Nanobody variants against a Rhodobacterales UPF0033 domain-containing protein

Target sequence: MKADDEIDASGLLCPLPVLRLRKKMKCLEKGLVIKIFSDDPAAEIDIPHFCMEGNHKILRKNISENGPGITFYIKKC

Starting nanobody, numbered sequentially along the chain: EVQLQASGGGLVQAGGSLRLSCAASRSISGLYWFGWYRQAPGKQRELVASIFDDGFTIYPDSVKGRFAISRDNAENTVYLQMNSLKPEDTAVYYCNTVTLDEEAFWGQGTQVTVSS

Folding the sequences together gives this model.
């Protein structure tokens, strides 16, 4: 899946991955896709919560096979 | 700038309860996020509760169902209710807030000791 922008939130703890996503979303054109990776255990919960509140669509969620972490592909709506 | 003051720690027997308080130097109604962390000797600091400005909360499995975070905007205070305490909950507990500008402000720690 292609993304129009991406965030590497490795090493960032809650709520920093969400705050970085929030900032990128403000500048992203509606309809474009952003990829975010986070190794914070809370990201599995706080990133979906942010998307629900902002009415953004999670297109894909990938759990890392070789360590902690999760990747989201999110469409700005 | 936000100054945080944590209190309410102490010695409690296993199965007991404690309520921690984190008083802020300014109104918290405009602050995005609050968290409680704990750190036991020789261990890394770990998040045990967080609450967002819309009231959404997050807990790790180790404390889920036993700990509850809340915020009282009228009193400018965030609370951590800790129930069914276990010896492994023994740690120094810290509250912190992170603003929308990614600025973090930490309170002084309060010691919680749970005896068996």
């Amino acid at each position: 899946m292609k993304a129009d922008d991406e965030i590497d939130a490795s090493g960032l703890l809650c709520p920093l991955p969400v705050l970085r996503l929030r900032k990128k979303m403000k500048c992203l054109e509606k309809g474009l896709v952003i990829k975010i990776f986070s190794d914070d255990p809370a990201a599995e919960i706080d990133i979906p919560h942010f998307c629900m509140e902002g009415n953004h669509k999670i297109l894909r969620k990938n759990i890392s096979e070789n360590g902690p972490g999760i990747t989201f592909y999110i469409k700005k709506c | 700038e936000v100054q945080l003051q944590a209190s309410g720690g102490g010695l409690v027997q296993a199965g007991g309860s404690l309520r921690l308080s984190c008083a802020a130097s300014r109104s918290i109604s405009g602050l995005y996020w609050f968290g409680w962390y704990r750190q036991a000797p020789g261990k890394q600091r770990e998040l045990v509760a967080s609450i967002f400005d819309d009231g959404f909360t997050i807990y790790p499995d180790s404390v889920k169902g036993r700990f509850a975070i809340s915020r009282d905007n009228a009193e400018n205070t965030v609370y951590l209710q800790m129930n069914s305490l276990k010896p492994e909950d023994t740690a120094v507990y810290y509250c912190n807030t992170v603003t929308l500008d990614e600025e973090a402000f930490w309170g002084q720690g309060t010691q919680v000791t749970v005896s068996s």

All structures and effects on binding come from a prediction model's assessment of the interface, and none was measured.

1. The first variant carried E102R in CDR3. The nanobody's Glu102 lay against target Leu16, Leu19 and Arg20 and formed salt bridges with Arg20 and Lys23. Predicted affinity fell sharply, so the starting design remained the template. The model could not place the variant reliably, probably because arginine turned two favorable charge pairs into repulsions.

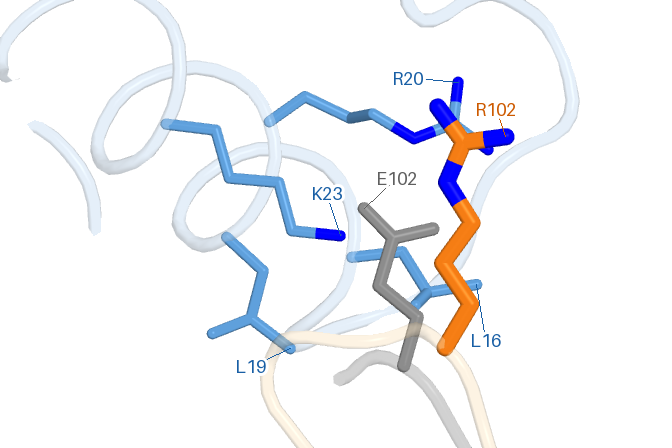
E102R beside target Leu16, Leu19, Arg20 and Lys23, with the old side chain gray, the new one orange and target residues blue. Each close-up shows one of several predicted models, with close polar atoms joined by dashes; only those that persist from model to model count as bonds in the text.

2. W33Y in CDR1 was paired with I58L in CDR2. Trp33 had covered target Cys14 and Pro15, and Ile58 target Ala42, Ile45 and Asp46. The modelled interaction got weaker, and the pair was not adopted. The nanobody docked differently, with Tyr33 on target Pro15 and Leu19, and Leu58 on Phe50 and Glu53. Even conservative changes of shape could apparently unsettle the fit.

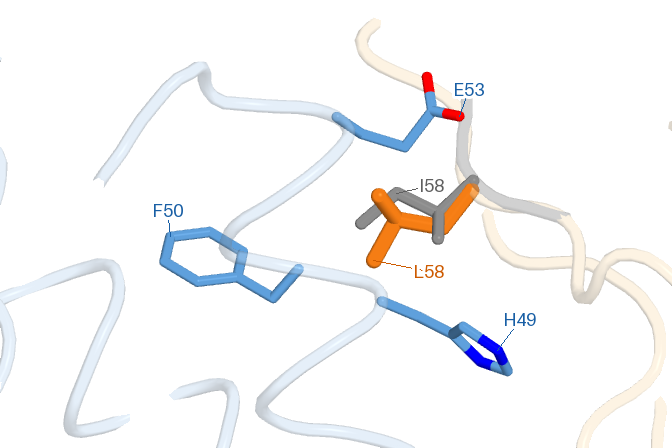
I58L with target His49, Phe50 and Glu53.

3. W33Y and I58L were tried again, now with F52Y and L100Y. Phe52 had rested on target Pro15 and Asp46, while Leu100 only grazed target Leu19, Arg22 and Lys23. Predicted affinity rose, and this variant became the template. Tyr33 stayed on target Cys14 and Pro15, and Leu58 on Ala42 and Ile45. Tyr52 kept Pro15 and added a hydrogen bond to Asp46, and Tyr100 packed against Arg22. Since the first two replacements had done poorly by themselves, the tyrosines at 52 and 100 probably helped, singly or together, by anchoring the original pose.

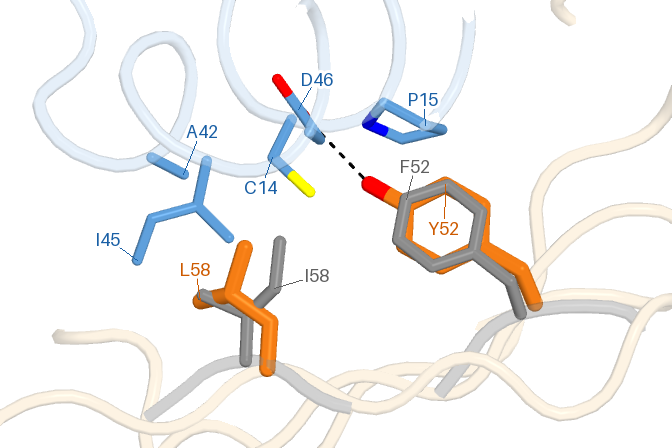
I58L and F52Y with target Cys14, Pro15, Ala42, Ile45 and Asp46.

4. D53R reversed the charge of a CDR2 residue that had no persistent contact with the target. The modelled interaction became much stronger, and Arg53 joined the template. It made no persistent contact either, although neighboring Tyr52 shifted its packing from target Pro15 to Asp46. The contacts do not explain so large a gain; a change in loop conformation or longer-range electrostatics is possible.

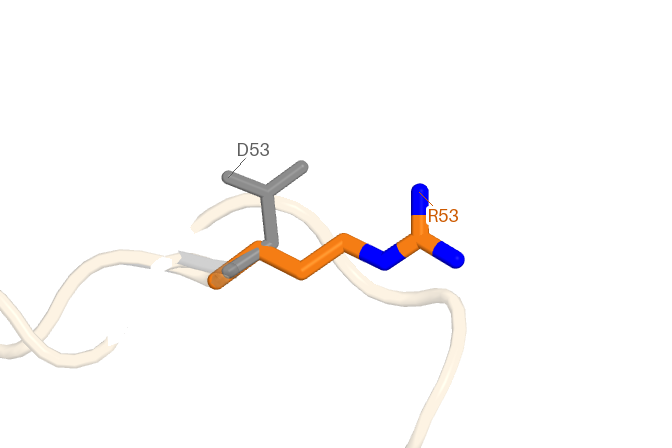
D53R, with no target residue near enough to draw.

5. G30D in CDR1 came with A104V in CDR3, and neither old residue touched the target steadily. By the model, this variant was more likely to bind, and both replacements entered the template. Asp30 remained out of contact, while Val104 reached target Leu16. That added hydrophobic packing is a plausible cause, though the two were not tested separately.

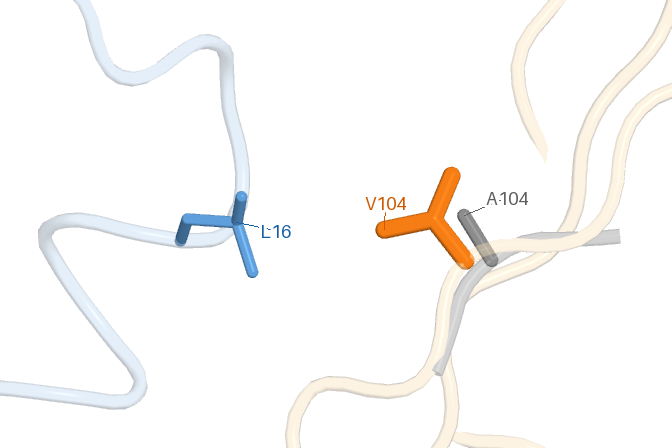
A104V with target Leu16.

6. Y33E, F56Y, T99A and Y100F were combined. Tyr33 had packed against target Cys14 and Pro15, Phe56 against Ile45 and His49, and Tyr100 against Arg22; Thr99 brushed Leu19. The modelled interaction weakened greatly, leaving the template unchanged. Glu33 lost target Cys14, Tyr56 lost Ile45, and Phe100 gave up Arg22 while forming a backbone hydrogen bond to Lys23. Thinner packing at several sites probably contributed.

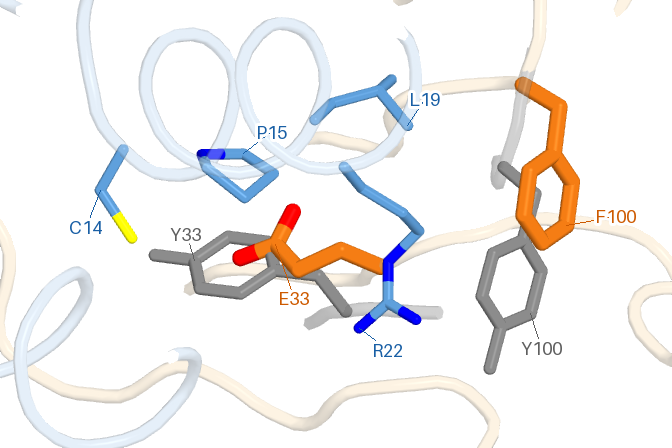
Y100F and Y33E with target Cys14, Pro15, Leu19 and Arg22.

7. This variant carried Y32F, Y33E, D54S and V104D. The two tyrosines had covered target Cys14, Pro15 and Leu19, Asp54 had hydrogen-bonded to His49, and Val104 had touched Leu16. The model judged binding far less likely and found no dependable pose. Placing two carboxylates against nonpolar surface was probably costly, since it strips them of water without supplying a partner.

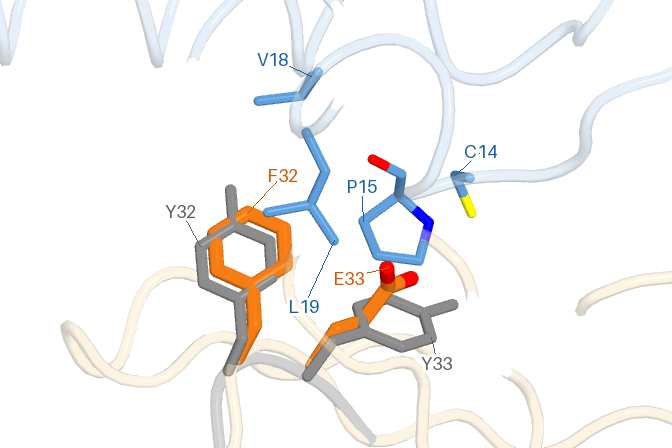
Y32F and Y33E with target Cys14, Pro15, Val18 and Leu19.

8. Y32L, F56S, L58R and Y100F altered all three loops. Tyr32 had lain on target Pro15 and Leu19, Phe56 on Ile45 and His49, Leu58 on Ala42 and Ile45, and Tyr100 on Arg22. Predicted affinity dropped steeply. In a different pose, Leu32 and Phe100 lost steady contact, Ser56 hydrogen-bonded to target Arg22, and Arg58 reached the Asp46 backbone, Phe50 and Glu53. These contacts seemingly could not make up for the hydrophobic cover over target Ile45.

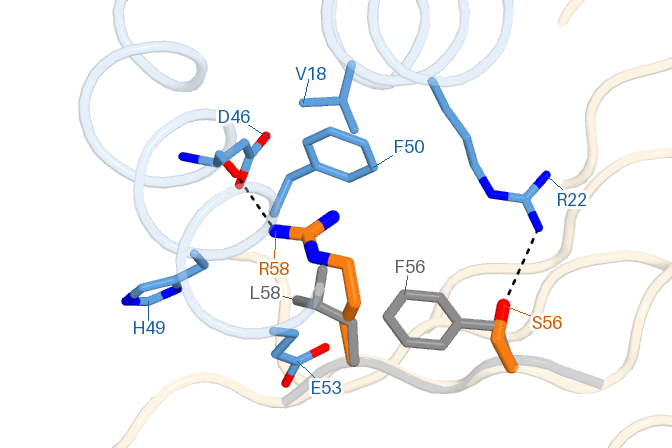
L58R and F56S with target Val18, Arg22, Asp46, His49, Phe50 and Glu53.

9. D54H and E102F replaced two acids. Asp54 had bonded to target His49 while sitting near the like-charged Glu53, and Glu102 had paired with target Arg20 and Lys23. The result was a much weaker modelled interaction. His54 packed against target His49 and hydrogen-bonded to Glu53. Phe102 lay on target Leu16, Leu19, Arg20 and Lys23 but could form no salt bridges, and Val104 lost Leu16. Packing at 102 was probably a poor substitute for charge.

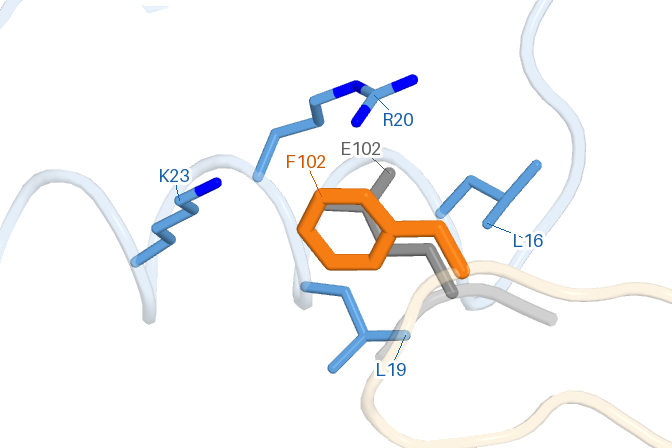
E102F with target Leu16, Leu19, Arg20 and Lys23.

10. Y32D, Y33D, F56R and E102Y replaced the rings over target Pro15 and Ile45, along with the acid facing Arg20 and Lys23. Predicted affinity fell a long way. The nanobody docked differently, with Asp32 salt-bridged to target Lys23, Asp33 scarcely in contact, and Tyr102 on target Arg22, Lys23 and Lys26. Arg56 bonded to the target's Ser10 backbone, close to the like-charged Arg20. Too little of the original complementarity seems to have survived.

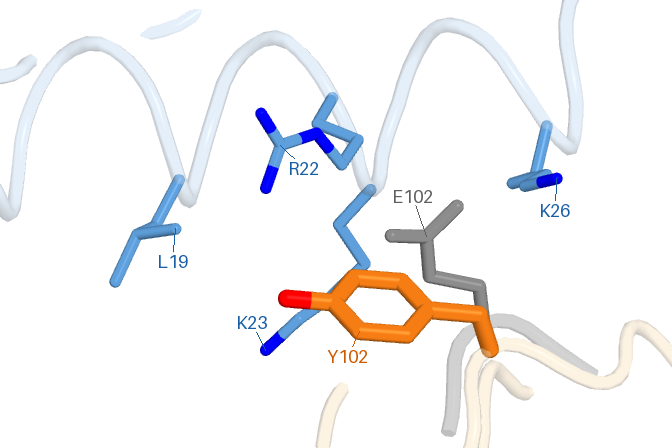
E102Y with target Leu19, Arg22, Lys23 and Lys26.

11. S29E and Y100E were combined with the reversions Y33W and Y52F. Ser29 had no steady contact; Tyr33 covered target Cys14 and Pro15, Tyr52 bonded to Asp46, and Tyr100 lay on Arg22. This variant was much less likely to bind, by the model. Glu29 stayed clear, Trp33 kept the same partners, and Glu100 gained a salt bridge to target Arg22 and a backbone hydrogen bond to Lys23. However, Phe52 lacked the hydrogen bond, Val104 left target Leu16, and Arg53 came near target Arg22. Those changes may have outweighed the new charge pair.

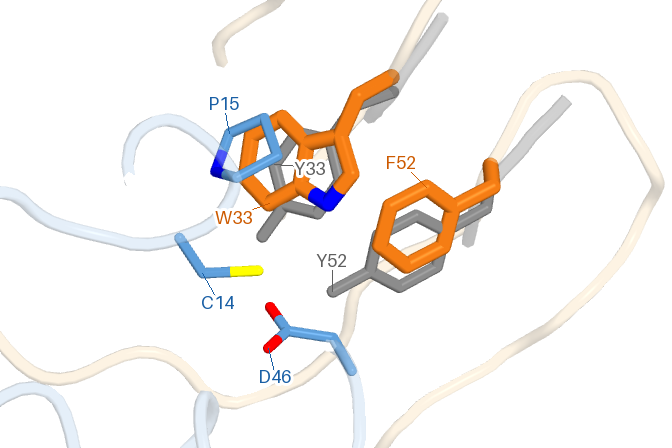
Y52F and Y33W with target Cys14, Pro15 and Asp46.

12. D54P removed the CDR2 carboxylate that bonded to target His49 near Glu53. Predicted affinity was essentially unchanged, and the template kept Asp54. Pro54 only skimmed target Glu53, while Tyr52 gained Pro15 and Phe56 gained Asp46. Extra packing and relief of repulsion may have offset the lost hydrogen bond.

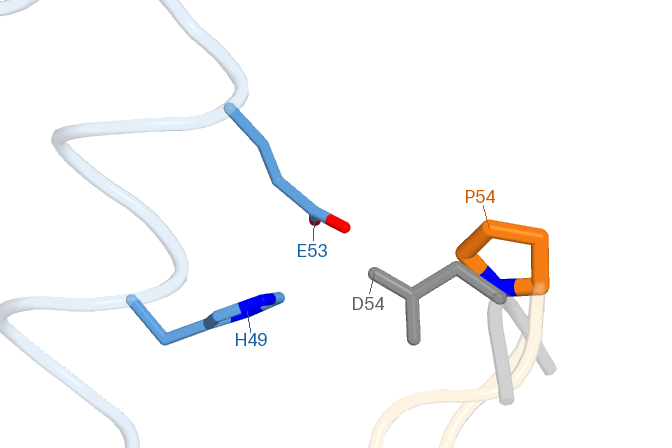
D54P with target His49 and Glu53.

13. T99I changed a CDR3 residue that only brushed target Leu19. The modelled interaction got far weaker. Ile99 made no steady contact, and the interface rearranged around it: Tyr32 and Val98 lost target Pro15, and Glu102 lost Leu16, while Tyr32, Tyr37 and Tyr52 picked up target Arg22, Leu13 and His49, respectively. Threonine may support the loop's shape in a way the bulkier isoleucine could not.

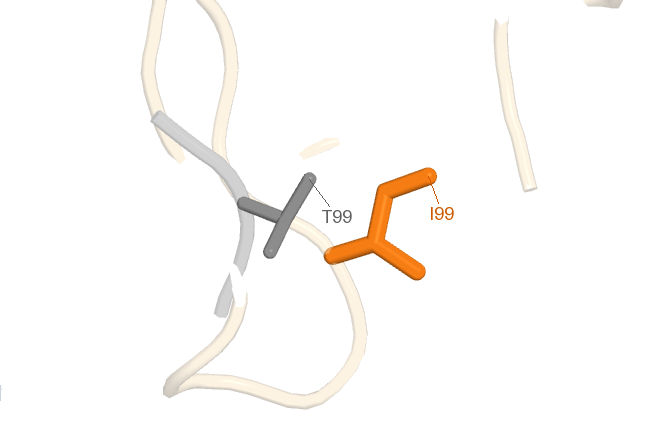
T99I, with no target residue close enough to show.

14. Y32F, R53S, D54S and F56Y came together. Tyr32 had touched target Pro15 and Leu19, Asp54 His49, and Phe56 Ile45 and His49; Arg53 had no steady partner. Predicted affinity declined greatly. Phe32 kept its contacts and Ser54 bonded to target Glu53, but Tyr56 lost Ile45, Leu58 lost Ala42, and Val104 lost Leu16. Looser packing and the removal of Arg53, so helpful in variant 4, were both plausible causes.

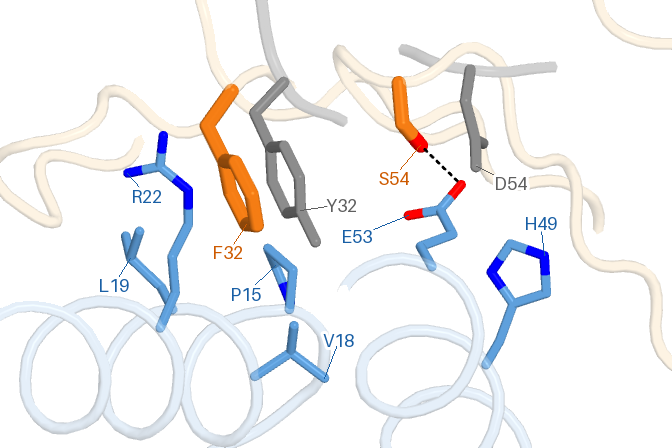
Y32F and D54S with target Pro15, Val18, Leu19, Arg22, His49 and Glu53.

15. Y32K, Y33S, Y52R and E102A replaced the tyrosines on target Cys14, Pro15, Leu19 and Asp46, and the glutamate paired with Arg20 and Lys23. Binding became far less likely in the model, which settled on no convincing pose. The simultaneous loss of aromatic packing and salt bridges probably left little to orient the nanobody.

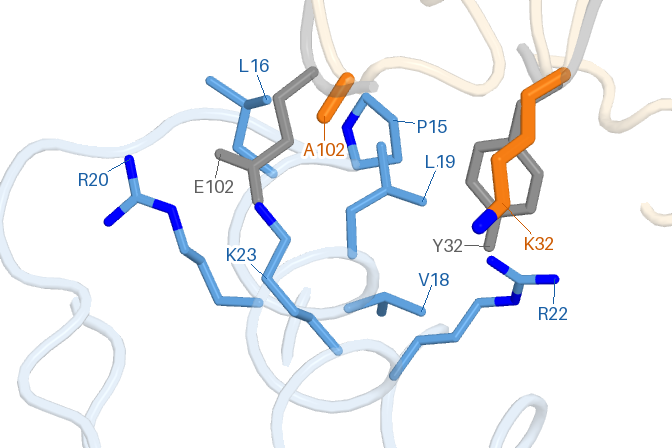
E102A and Y32K with target Pro15, Leu16, Val18, Leu19, Arg20, Arg22 and Lys23.

16. I28D, at a CDR1 position without steady contact, accompanied D54P, which again removed the bond to target His49. The modelled interaction stayed about as strong, and the template was retained. Asp28 remained out of contact and CDR2 behaved as in variant 12. Val104 lost target Leu16, suggesting that this contact was not essential.

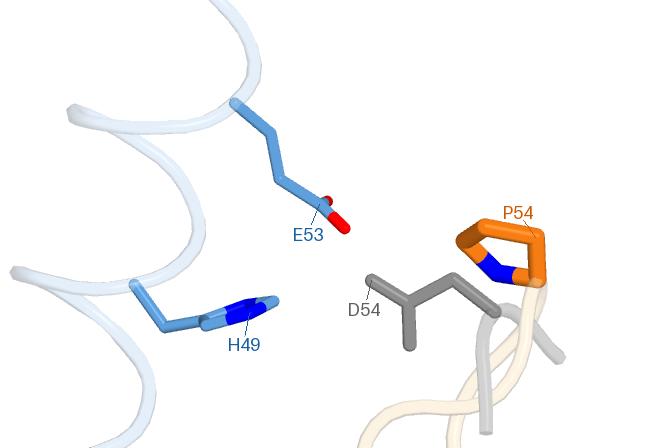
D54P beside target His49 and Glu53.

17. Y32I, Y33L, F56Q and L58F changed the residues covering target Cys14, Pro15 and Leu19, and those covering Ala42, Ile45 and His49. There was a large fall in predicted affinity. Ile32 kept only target Leu19, and Leu33 only Pro15. The pose shifted, taking Phe58 to target His49, Phe50 and Glu53, and Tyr52, Asp54 and Gln56 to Arg22, at the cost of the hydrogen bonds to Asp46 and His49. Hydrophobicity without the matching shapes was apparently insufficient.

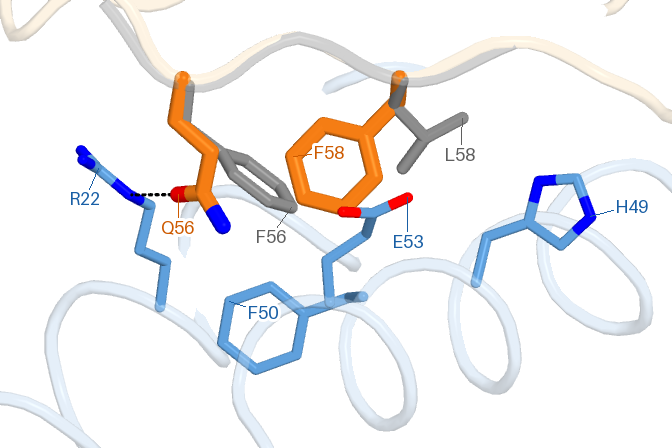
L58F and F56Q with target Arg22, His49, Phe50 and Glu53.

18. Y32L, Y33L, Y52D and L58I replaced the tyrosines around target Pro15 and Asp46, and the leucine on Ala42 and Ile45. The model rated binding much less likely and gave no trustworthy placement. Leucines offer less flat surface than rings, and an aspartate at 52 would probably repel target Asp46.

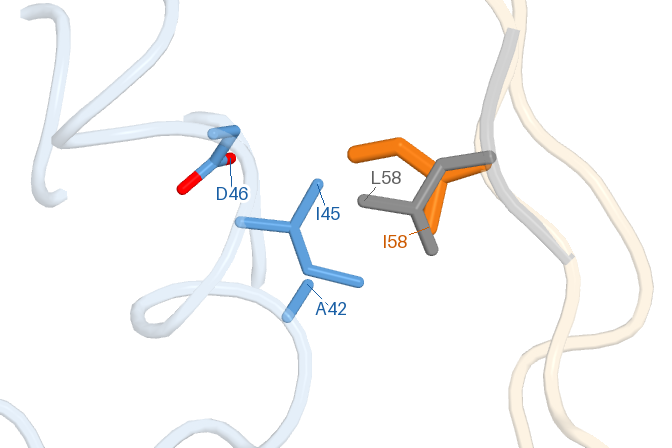
L58I with target Ala42, Ile45 and Asp46.

19. Y52H, D54W, F56Y and T99K were combined. Tyr52 had bonded to target Asp46, Asp54 to His49, Phe56 had covered Ile45 and His49, and Thr99 had grazed Leu19. The modelled interaction weakened severely. Yet His52 still bonded to target Asp46, Trp54 packed on His49, and Tyr56 and Lys99 kept their predecessors' contacts. The main losses were packing on Asp46, the His49 hydrogen bond and Val104's contact with Leu16, which do not clearly account for so large a drop.

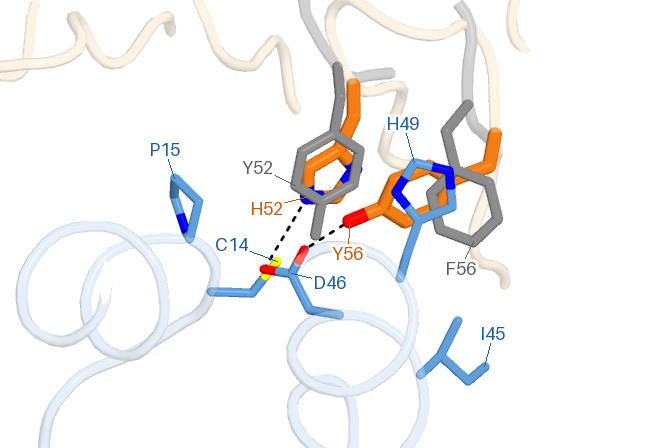
F56Y and Y52H with target Cys14, Pro15, Ile45, Asp46 and His49.

The best design was variant 5, carrying G30D, W33Y, F52Y, D53R, I58L, L100Y and A104V. Its interface was modelled with confidence, and its predicted affinity was far above that of the starting nanobody.

Final sequence: EVQLQASGGGLVQAGGSLRLSCAASRSISDLYYFGWYRQAPGKQRELVASIYRDGFTLYPDSVKGRFAISRDNAENTVYLQMNSLKPEDTAVYYCNTVTYDEEVFWGQGTQVTVSS

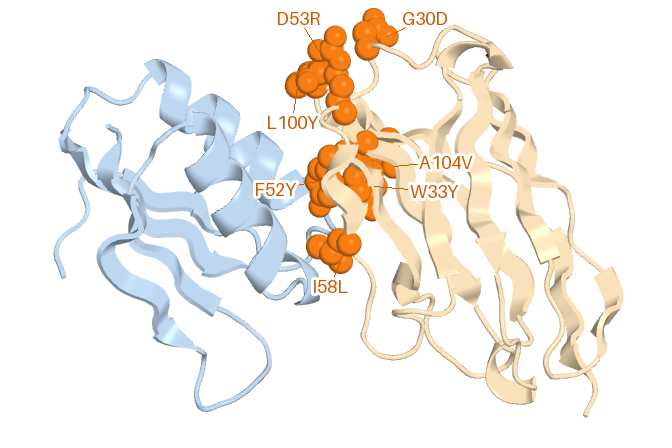
The whole final complex, with the target pale blue, the nanobody pale orange and side chains that differ from the start as orange spheres.

The predictions favored covering two largely nonpolar patches on this target, with polar partners alongside. The first, target Cys14, Pro15, Leu16 and Leu19, suited aromatic rings at nanobody positions 32 and 33 and valines at 98 and 104. The second, target Ala42, Ile45 and His49, suited phenylalanine at 56 and an aliphatic residue at 58. Tyrosine at 52 supplied a hydrogen bond to target Asp46, and tyrosine at 100 lay against Arg22. Position 102 needed an acid facing target Arg20 and Lys23. Arginine at 53 and threonine at 99 mattered despite little direct contact, whereas position 54 tolerated proline.

The predictions argued against a positive charge at 102 and isoleucine at 99. On the weaker evidence of combined replacements, they also disfavored charged or small polar residues over the nonpolar patches, and giving up the CDR1 rings for aliphatic side chains. New salt bridges or hydrogen bonds did not rescue variants that had lost this packing.